# Recognition of a bacterial helix-turn-helix protein by a nanobody

The target was a bacterial helix-turn-helix domain-containing protein: MTEAEVTTRARTDRDARPMSRKHLGDFHRVSLTPNEVRAIRRQSGLSQAAFAARYGLNARTLQDWEQGRAQPDGPARAYLLVILREPRAVERALAAKG

The starting binder was a nanobody (VHH): QVQLVETGGGLVQAGGSLRLSCATSGFTGRILETGWYRQAPGKERELVASINLGRYIRYADSVKGRFTISRDNAKNTISLEMNSLKPDDTAVYYCNIFTSDGPGSDNWGQGTQVTVSS

Predicted starting complex, target first:
């Protein structure tokens, strides 16, 4: 747990299960849940429509992800995580085509 | 229903420190996002610090190195340690959570006033 004083480290990380790499792999390869997609959007403070417009997503697709009617595929998941981590870089790259 | 109660604000001289605390209750599921926001008179509410997806911590540029966000899941509290306070940090501070089991984004409490005198 390197990013904060979050106390969720109470979970054991002893070798009671296959290496954390396998569990991390499962997390990295599992699509984001509806509320996880919403949490990423909430950080921006934008509505579904505004978020979709800013980041070049289809607004209906984003709505479907947040309501659980569809799931982001691998590339979409990766893009959402990049938006979460580096929103300014994404916005700058998208706006450069001005 | 989700309830958020912010405490710990007050009047402090520039260079001083405060610790804000947010008691959370009435939610189910896991906390996916927690954050501290602030709103100065005549300005929009802005993010101060957040923990997203349990591991991605973000600070506003104006507070990096001075503020530290933390979460205690056992006590359902979210804290903001504020050091080296500046007059520009004067605002009402709000906490917020968002959970795996439902909407939490519209639950704002009364906030806690932080006033930093020069």
């Amino acid at each position: 747990m390197t990013e904060a004083e979050v106390t969720t480290r109470a979970r054991t990380d002893r070798d009671a299960r296959p290496m954390s790499r396998k569990h991390l792999g499962d997390f990295h390869r599992v699509s984001l849940t509806p509320n996880e997609v919403r949490a990423i959007r909430r950080q921006s403070g934008l509505s579904q429509a505004a978020f979709a417009a800013r980041y070049g997503l289809n607004a209906r697709t984003l709505q479907d992800w947040e309501q659980g009617r569809a799931q982001p595929d691998g590339p979409a998941r990766a893009y959402l995580l990049v938006i979460l981590r580096e929103p300014r870089a994404v916005e700058r790259a998208l706006a450069a085509k001005g | 229903q989700v309830q958020l109660v912010e405490t710990g604000g007050g009047l402090v001289q520039a260079g001083g420190s405060l610790r804000l605390s947010c008691a959370t209750s009435g939610f189910t599921g896991r906390i996916l996002e927690t954050g501290w926001y602030r709103q100065a008179p005549g300005k929009e509410r802005e993010l101060v610090a957040s923990i997203n997806l349990g591991r991605y911590i973000r600070y506003a540029d104006s507070v990096k190195g001075r503020f530290t966000i933390s979460r205690d899941n056992a006590k359902n509290t979210i804290s903001l340690e504020m050091n080296s306070l500046k007059p520009d940090d004067t605002a009402v501070y709000y906490c917020n959570i968002f959970t795996s089991d439902g909407p939490g984004s519209d639950n704002w409490g009364q906030g806690t006033q932080v006033t930093v005198s020069s």

The site lay mainly on two helical stretches of the target. One presented N35, E36, R38, R42 and Q43 around the small A39, and the other supplied L84, R85, P87 and R88. The nanobody met this surface with all three CDR loops and part of its framework. Numbering is sequential along each chain and follows no antibody scheme.

All structures and binding outcomes here were computed by a predictive model, and none was measured. Each variant was compared with the template, the best design up to that point.

## The helix face around target A39 and R42

The first variant combined N52T and F98D. Binder N52 had hydrogen-bonded to target Q43 and the A39 backbone and touched L84, while binder F98 lay across target N35, R38, A39 and R42. The pair likely disfavored complex formation. No reliable pose emerged, and neither replacement could be blamed alone.

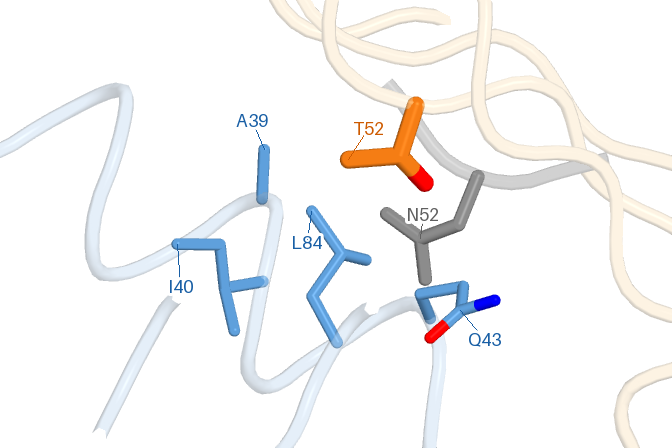
N52T beside target A39, I40, Q43 and L84, with the old side chain gray, the new one orange and the target's residues blue. In every panel, a dashed line is a polar contact in that particular model; only those that persist from model to model count as bonds in the text.

F98E alone exchanged the same CDR3 ring for a longer acid. Compared with the template, it produced looser predicted binding, with no dependable pose. Losing the ring's packing may have cost more than an acid could repay while binder E33 already paired with target R42.

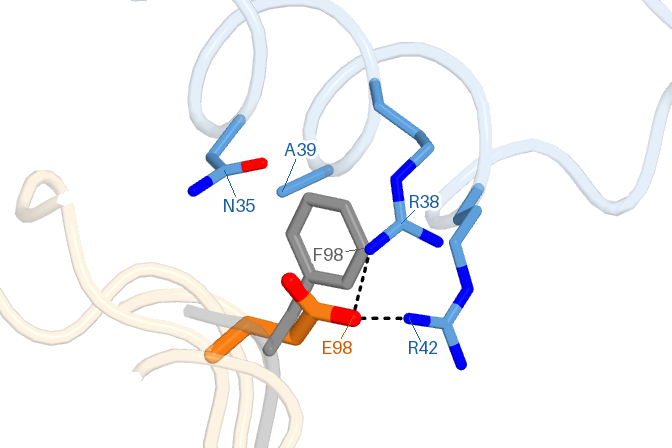
F98E beside target N35, R38, A39 and R42.

F98V was next joined by R58S, which removed a CDR2 arginine that hydrogen-bonded to the backbone of target L84 and R85 and rested on P87. The modelled grip neither tightened nor loosened, and the template was kept. In a shifted pose, V98 touched only target N35 and A39, S58 made no lasting contact, and binder L53 left target I40. The contacts did not explain why these losses were tolerated.

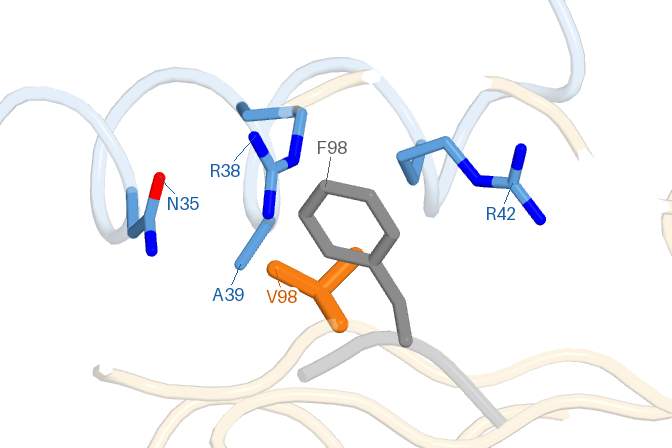
F98V beside target N35, R38, A39 and R42.

Another variant paired F98E with S105G, at a CDR3 serine that had only grazed target R42. The computed verdict was reduced binding. The pose was uncertain, and the glycine evidently did not rescue the glutamate.

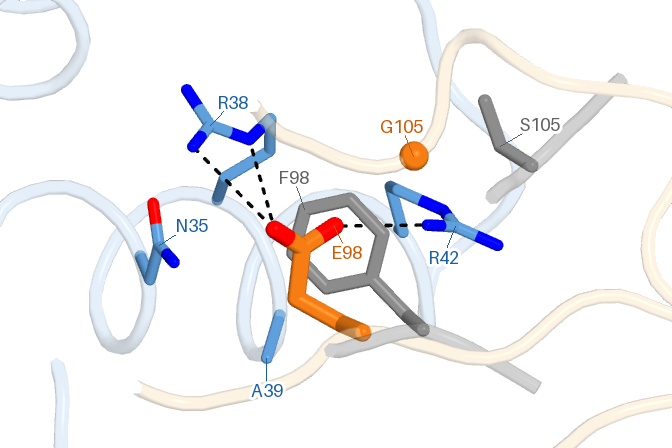
F98E and S105G with target N35, R38, A39 and R42.

E33F removed the CDR1 salt bridge to target R42, and N52T again altered the side chain facing target A39, Q43 and L84. With both made, the binder was predicted to bind better, and this variant became the template. The pose shifted: F33 lay against target R42 and Q43, while T52 fitted against A39, Q43 and L84 and kept the Q43 hydrogen bond. Binder R30 also approached the like-charged target R29. Packing against the long arginine and glutamine side chains plausibly outweighed the lost ion pair, although the credit belonged to the two replacements jointly.

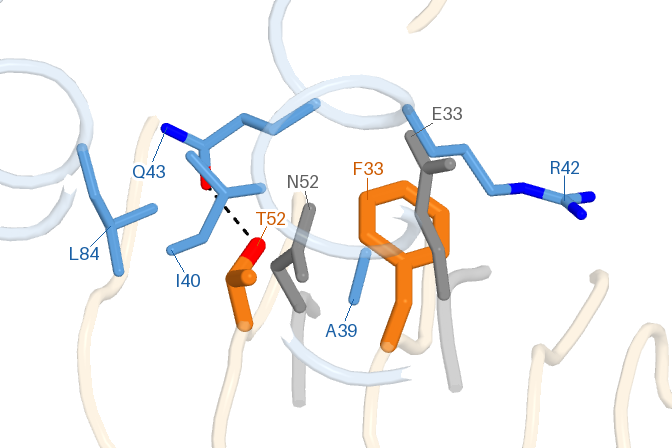
N52T and E33F with target A39, I40, R42, Q43 and L84.

## Target N35 and E36 and the surrounding loops

L32Y changed a CDR1 leucine that rested on target N35 and E36. It likely favored complex formation and was carried forward. Y32 covered the same two residues in an adjusted pose, in which binder R30 no longer lay near target R29 and binder L53 lost target I40. The broader ring, relief of charge repulsion, or both may have helped.

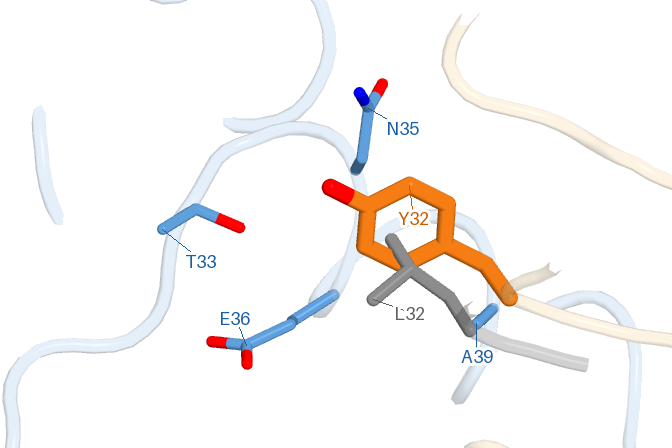
L32Y beside target T33, N35, E36 and A39.

Y32P then replaced that ring, together with S50N at a CDR2 serine that scarcely reached target Q43. Relative to the template, the pair produced looser predicted binding. P32 still touched target N35 and E36, and N50 hydrogen-bonded to Q43, but the binder moved and lost, among other contacts, a salt bridge from its R30 to target E36. Proline may have distorted the loop, though its effect was not isolated.

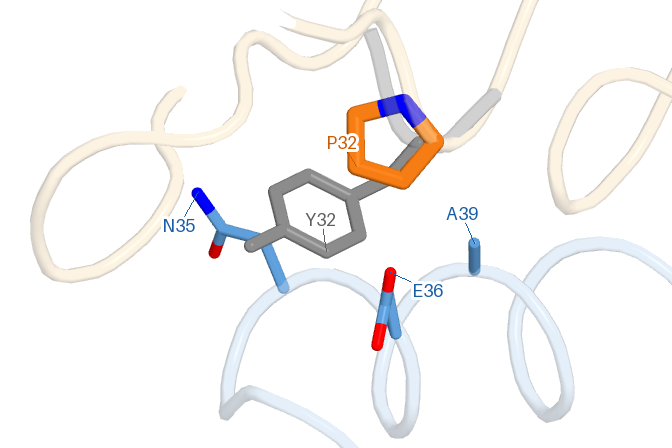
Y32P near target N35, E36 and A39, with the old binder laid onto the new pose.

D106E lengthened a CDR3 acid that formed a salt bridge with target R42 in the template. The modelled grip loosened greatly. E106 held no steady contact, and the bridge from binder R30 to target E36 also disappeared. Since the charge was conserved, side-chain length and geometry seemed to matter here.

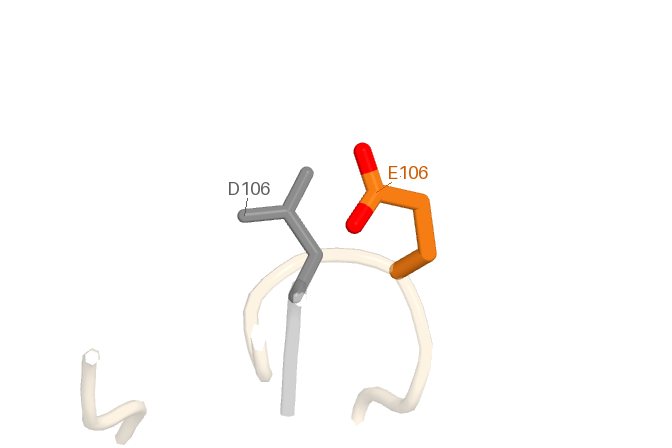
D106E, with the old binder laid onto the new pose and no target residue near enough to draw.

R30F removed the CDR1 partner of target E36, while S50G removed the serine near target Q43. The computed verdict was sharply reduced binding. No credible pose remained. Loss of the ion pair was a plausible cause, although glycine might also have made CDR2 too flexible.

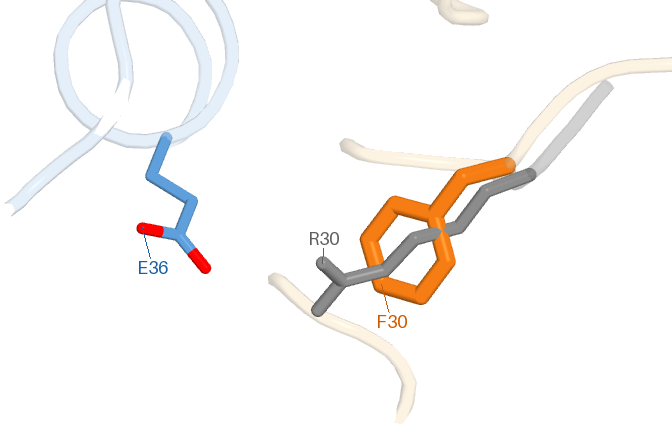
R30F near target E36, with the variant laid onto the earlier design's pose.

R30L removed that same salt bridge, this time with F98E replacing the ring over target N35, R38, A39 and R42. With these made, the binder was expected to bind far worse. In the shifted pose E98 bridged to both target arginines, but L30 had no stable partner. New salt bridges thus did not guarantee a gain, and both variants lacking binder R30 suggested that its charge was useful.

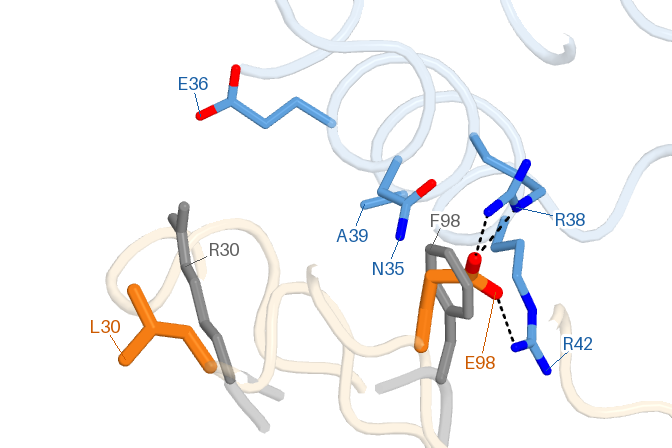
F98E and R30L with target N35, E36, R38, A39 and R42.

## Target Q43, L84 and the two helix arginines

T52Q extended the binder threonine seated among target A39, Q43 and L84. It likely disfavored complex formation, and strongly so. No trustworthy pose was found, perhaps because glutamine was too long for a space that had accepted asparagine and threonine.

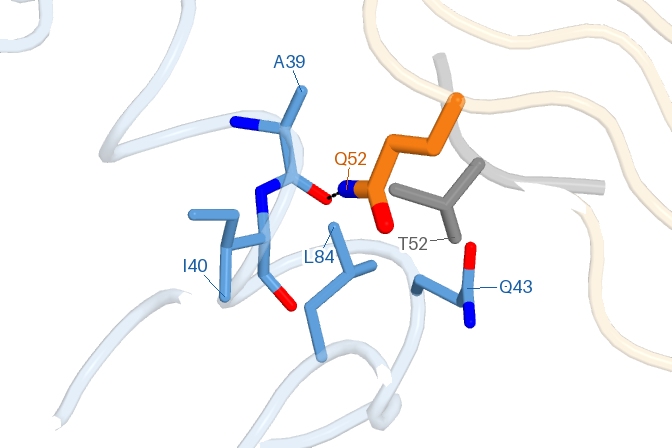
T52Q beside target A39, I40, Q43 and L84.

F98R replaced the ring beside target R38 and R42, and G104K changed a CDR3 glycine with no regular contact. Against the template, they produced much looser predicted binding. The pose was unresolved, but two added positive charges could well have been repelled by the target's arginines.

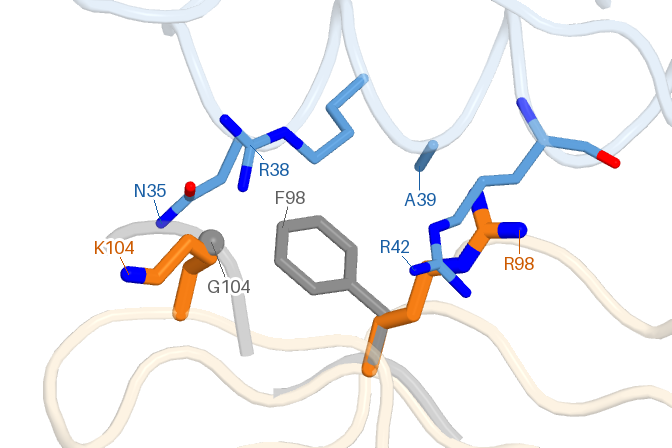
F98R and G104K near target N35, R38, A39 and R42, with the variant laid onto the earlier design's pose.

F98D returned to the same ring, now with R55D at a CDR2 position that had no persistent contact. The modelled grip tightened, and both replacements entered the template. D98 formed a salt bridge with target R42, while D55 remained unengaged. As the pose shifted, binder Y37 hydrogen-bonded to target R42, binder F33 reached target A39, and binder P103 met target R38.

Aspartate at binder position 98 had fared poorly in the first variant, when E33 was still present. With that acid gone, it may have been free to pair with target R42. R55D could also have contributed by making the binder less positive, and the two effects were not separated.

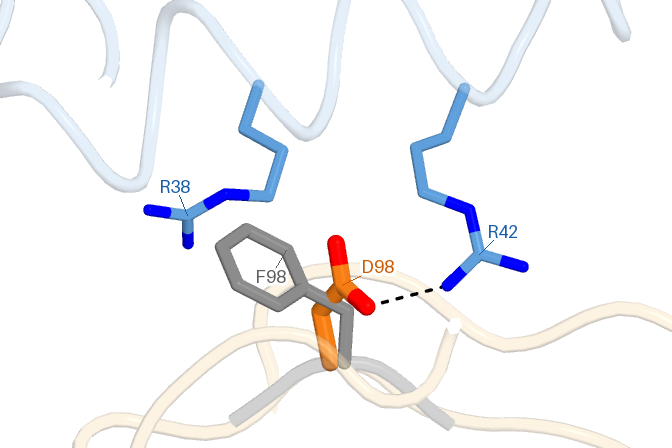
F98D near target R38 and R42, with the old binder laid onto the new pose.

## CDR1 and CDR3 along the target helix

F33Y added a hydroxyl to the ring lying on target A39, R42 and Q43, and S100N changed a CDR3 serine that brushed target N35. The computed verdict was reduced binding. In an altered pose, Y33 hydrogen-bonded to the target's R42 backbone but no longer covered Q43, while N100 stayed marginal. The new bond may not have repaid the lost packing.

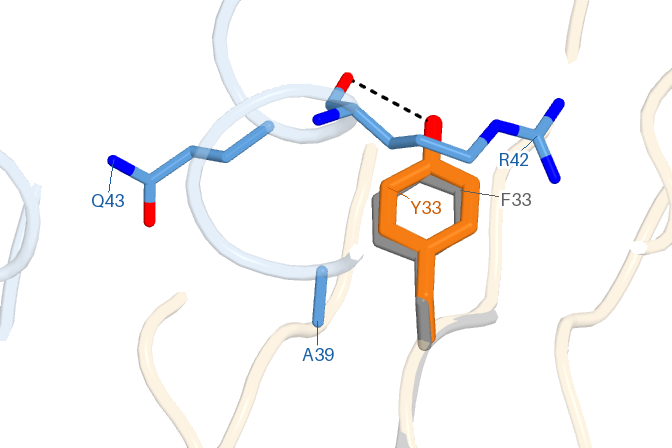
F33Y beside target A39, R42 and Q43.

D98N neutralized the acid paired with target R42, accompanied by S100T at the edge of target N35. With both made, the binder was predicted to bind far worse. The pose moved, and N98 touched target R38 and R42 with a hydrogen bond to R42 in place of the salt bridge. T100 still made little contact, so the missing charge was the likelier cause.

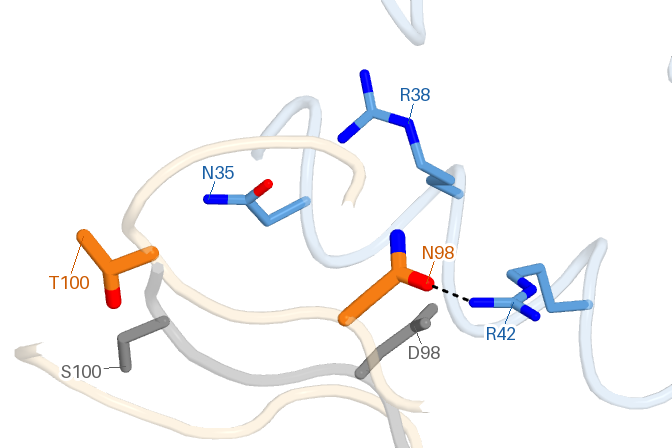
D98N and S100T with target N35, R38 and R42.

Y32D substituted an acid for the ring covering target N35 and E36. It likely disfavored complex formation. D32 sat close to the negative target E36, and in the shifted pose binder T52 lost its hydrogen bond to target Q43. Repulsion and lost packing probably acted together.

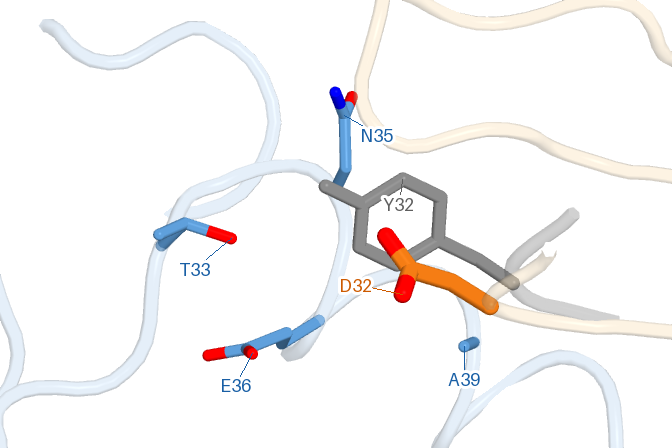
Y32D beside target T33, N35, E36 and A39.

## The whole interface

The best design carried L32Y, E33F, N52T, R55D and F98D, and was predicted to bind far better than the starting nanobody, with a confidently modelled interface.

Its sequence was: QVQLVETGGGLVQAGGSLRLSCATSGFTGRIYFTGWYRQAPGKERELVASITLGDYIRYADSVKGRFTISRDNAKNTISLEMNSLKPDDTAVYYCNIDTSDGPGSDNWGQGTQVTVSS

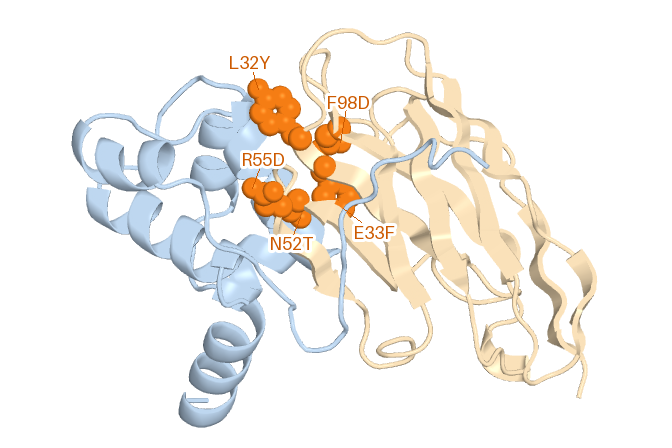
The final complex, with the target pale blue, the binder pale orange and the side chains that differ from the start as orange spheres.

The predictions favored a binder with two CDR1 rings on the target helix: tyrosine at position 32 over target N35 and E36, and phenylalanine at 33 over target A39, R42 and Q43. They also favored a compact polar residue at binder position 52, facing target Q43 and L84, and aspartate at 98 against target R42, at least alongside F33 and D55. Binder Y37 and N96 added hydrogen bonds to that arginine, while binder L53, Y56, R58 and D61 engaged the target's L84 to R88 stretch. Binder R30 and D106 appeared worth keeping, although their salt bridges were not among the final model's contacts.

The predictions argued against an acid at binder position 32 and against lengthening T52 or D106. No variant with glutamate at 98 did well. On the weaker evidence of paired replacements, they also discouraged proline at 32, tyrosine at 33, neutralizing D98, and adding positive charge to CDR3 opposite the target's arginines.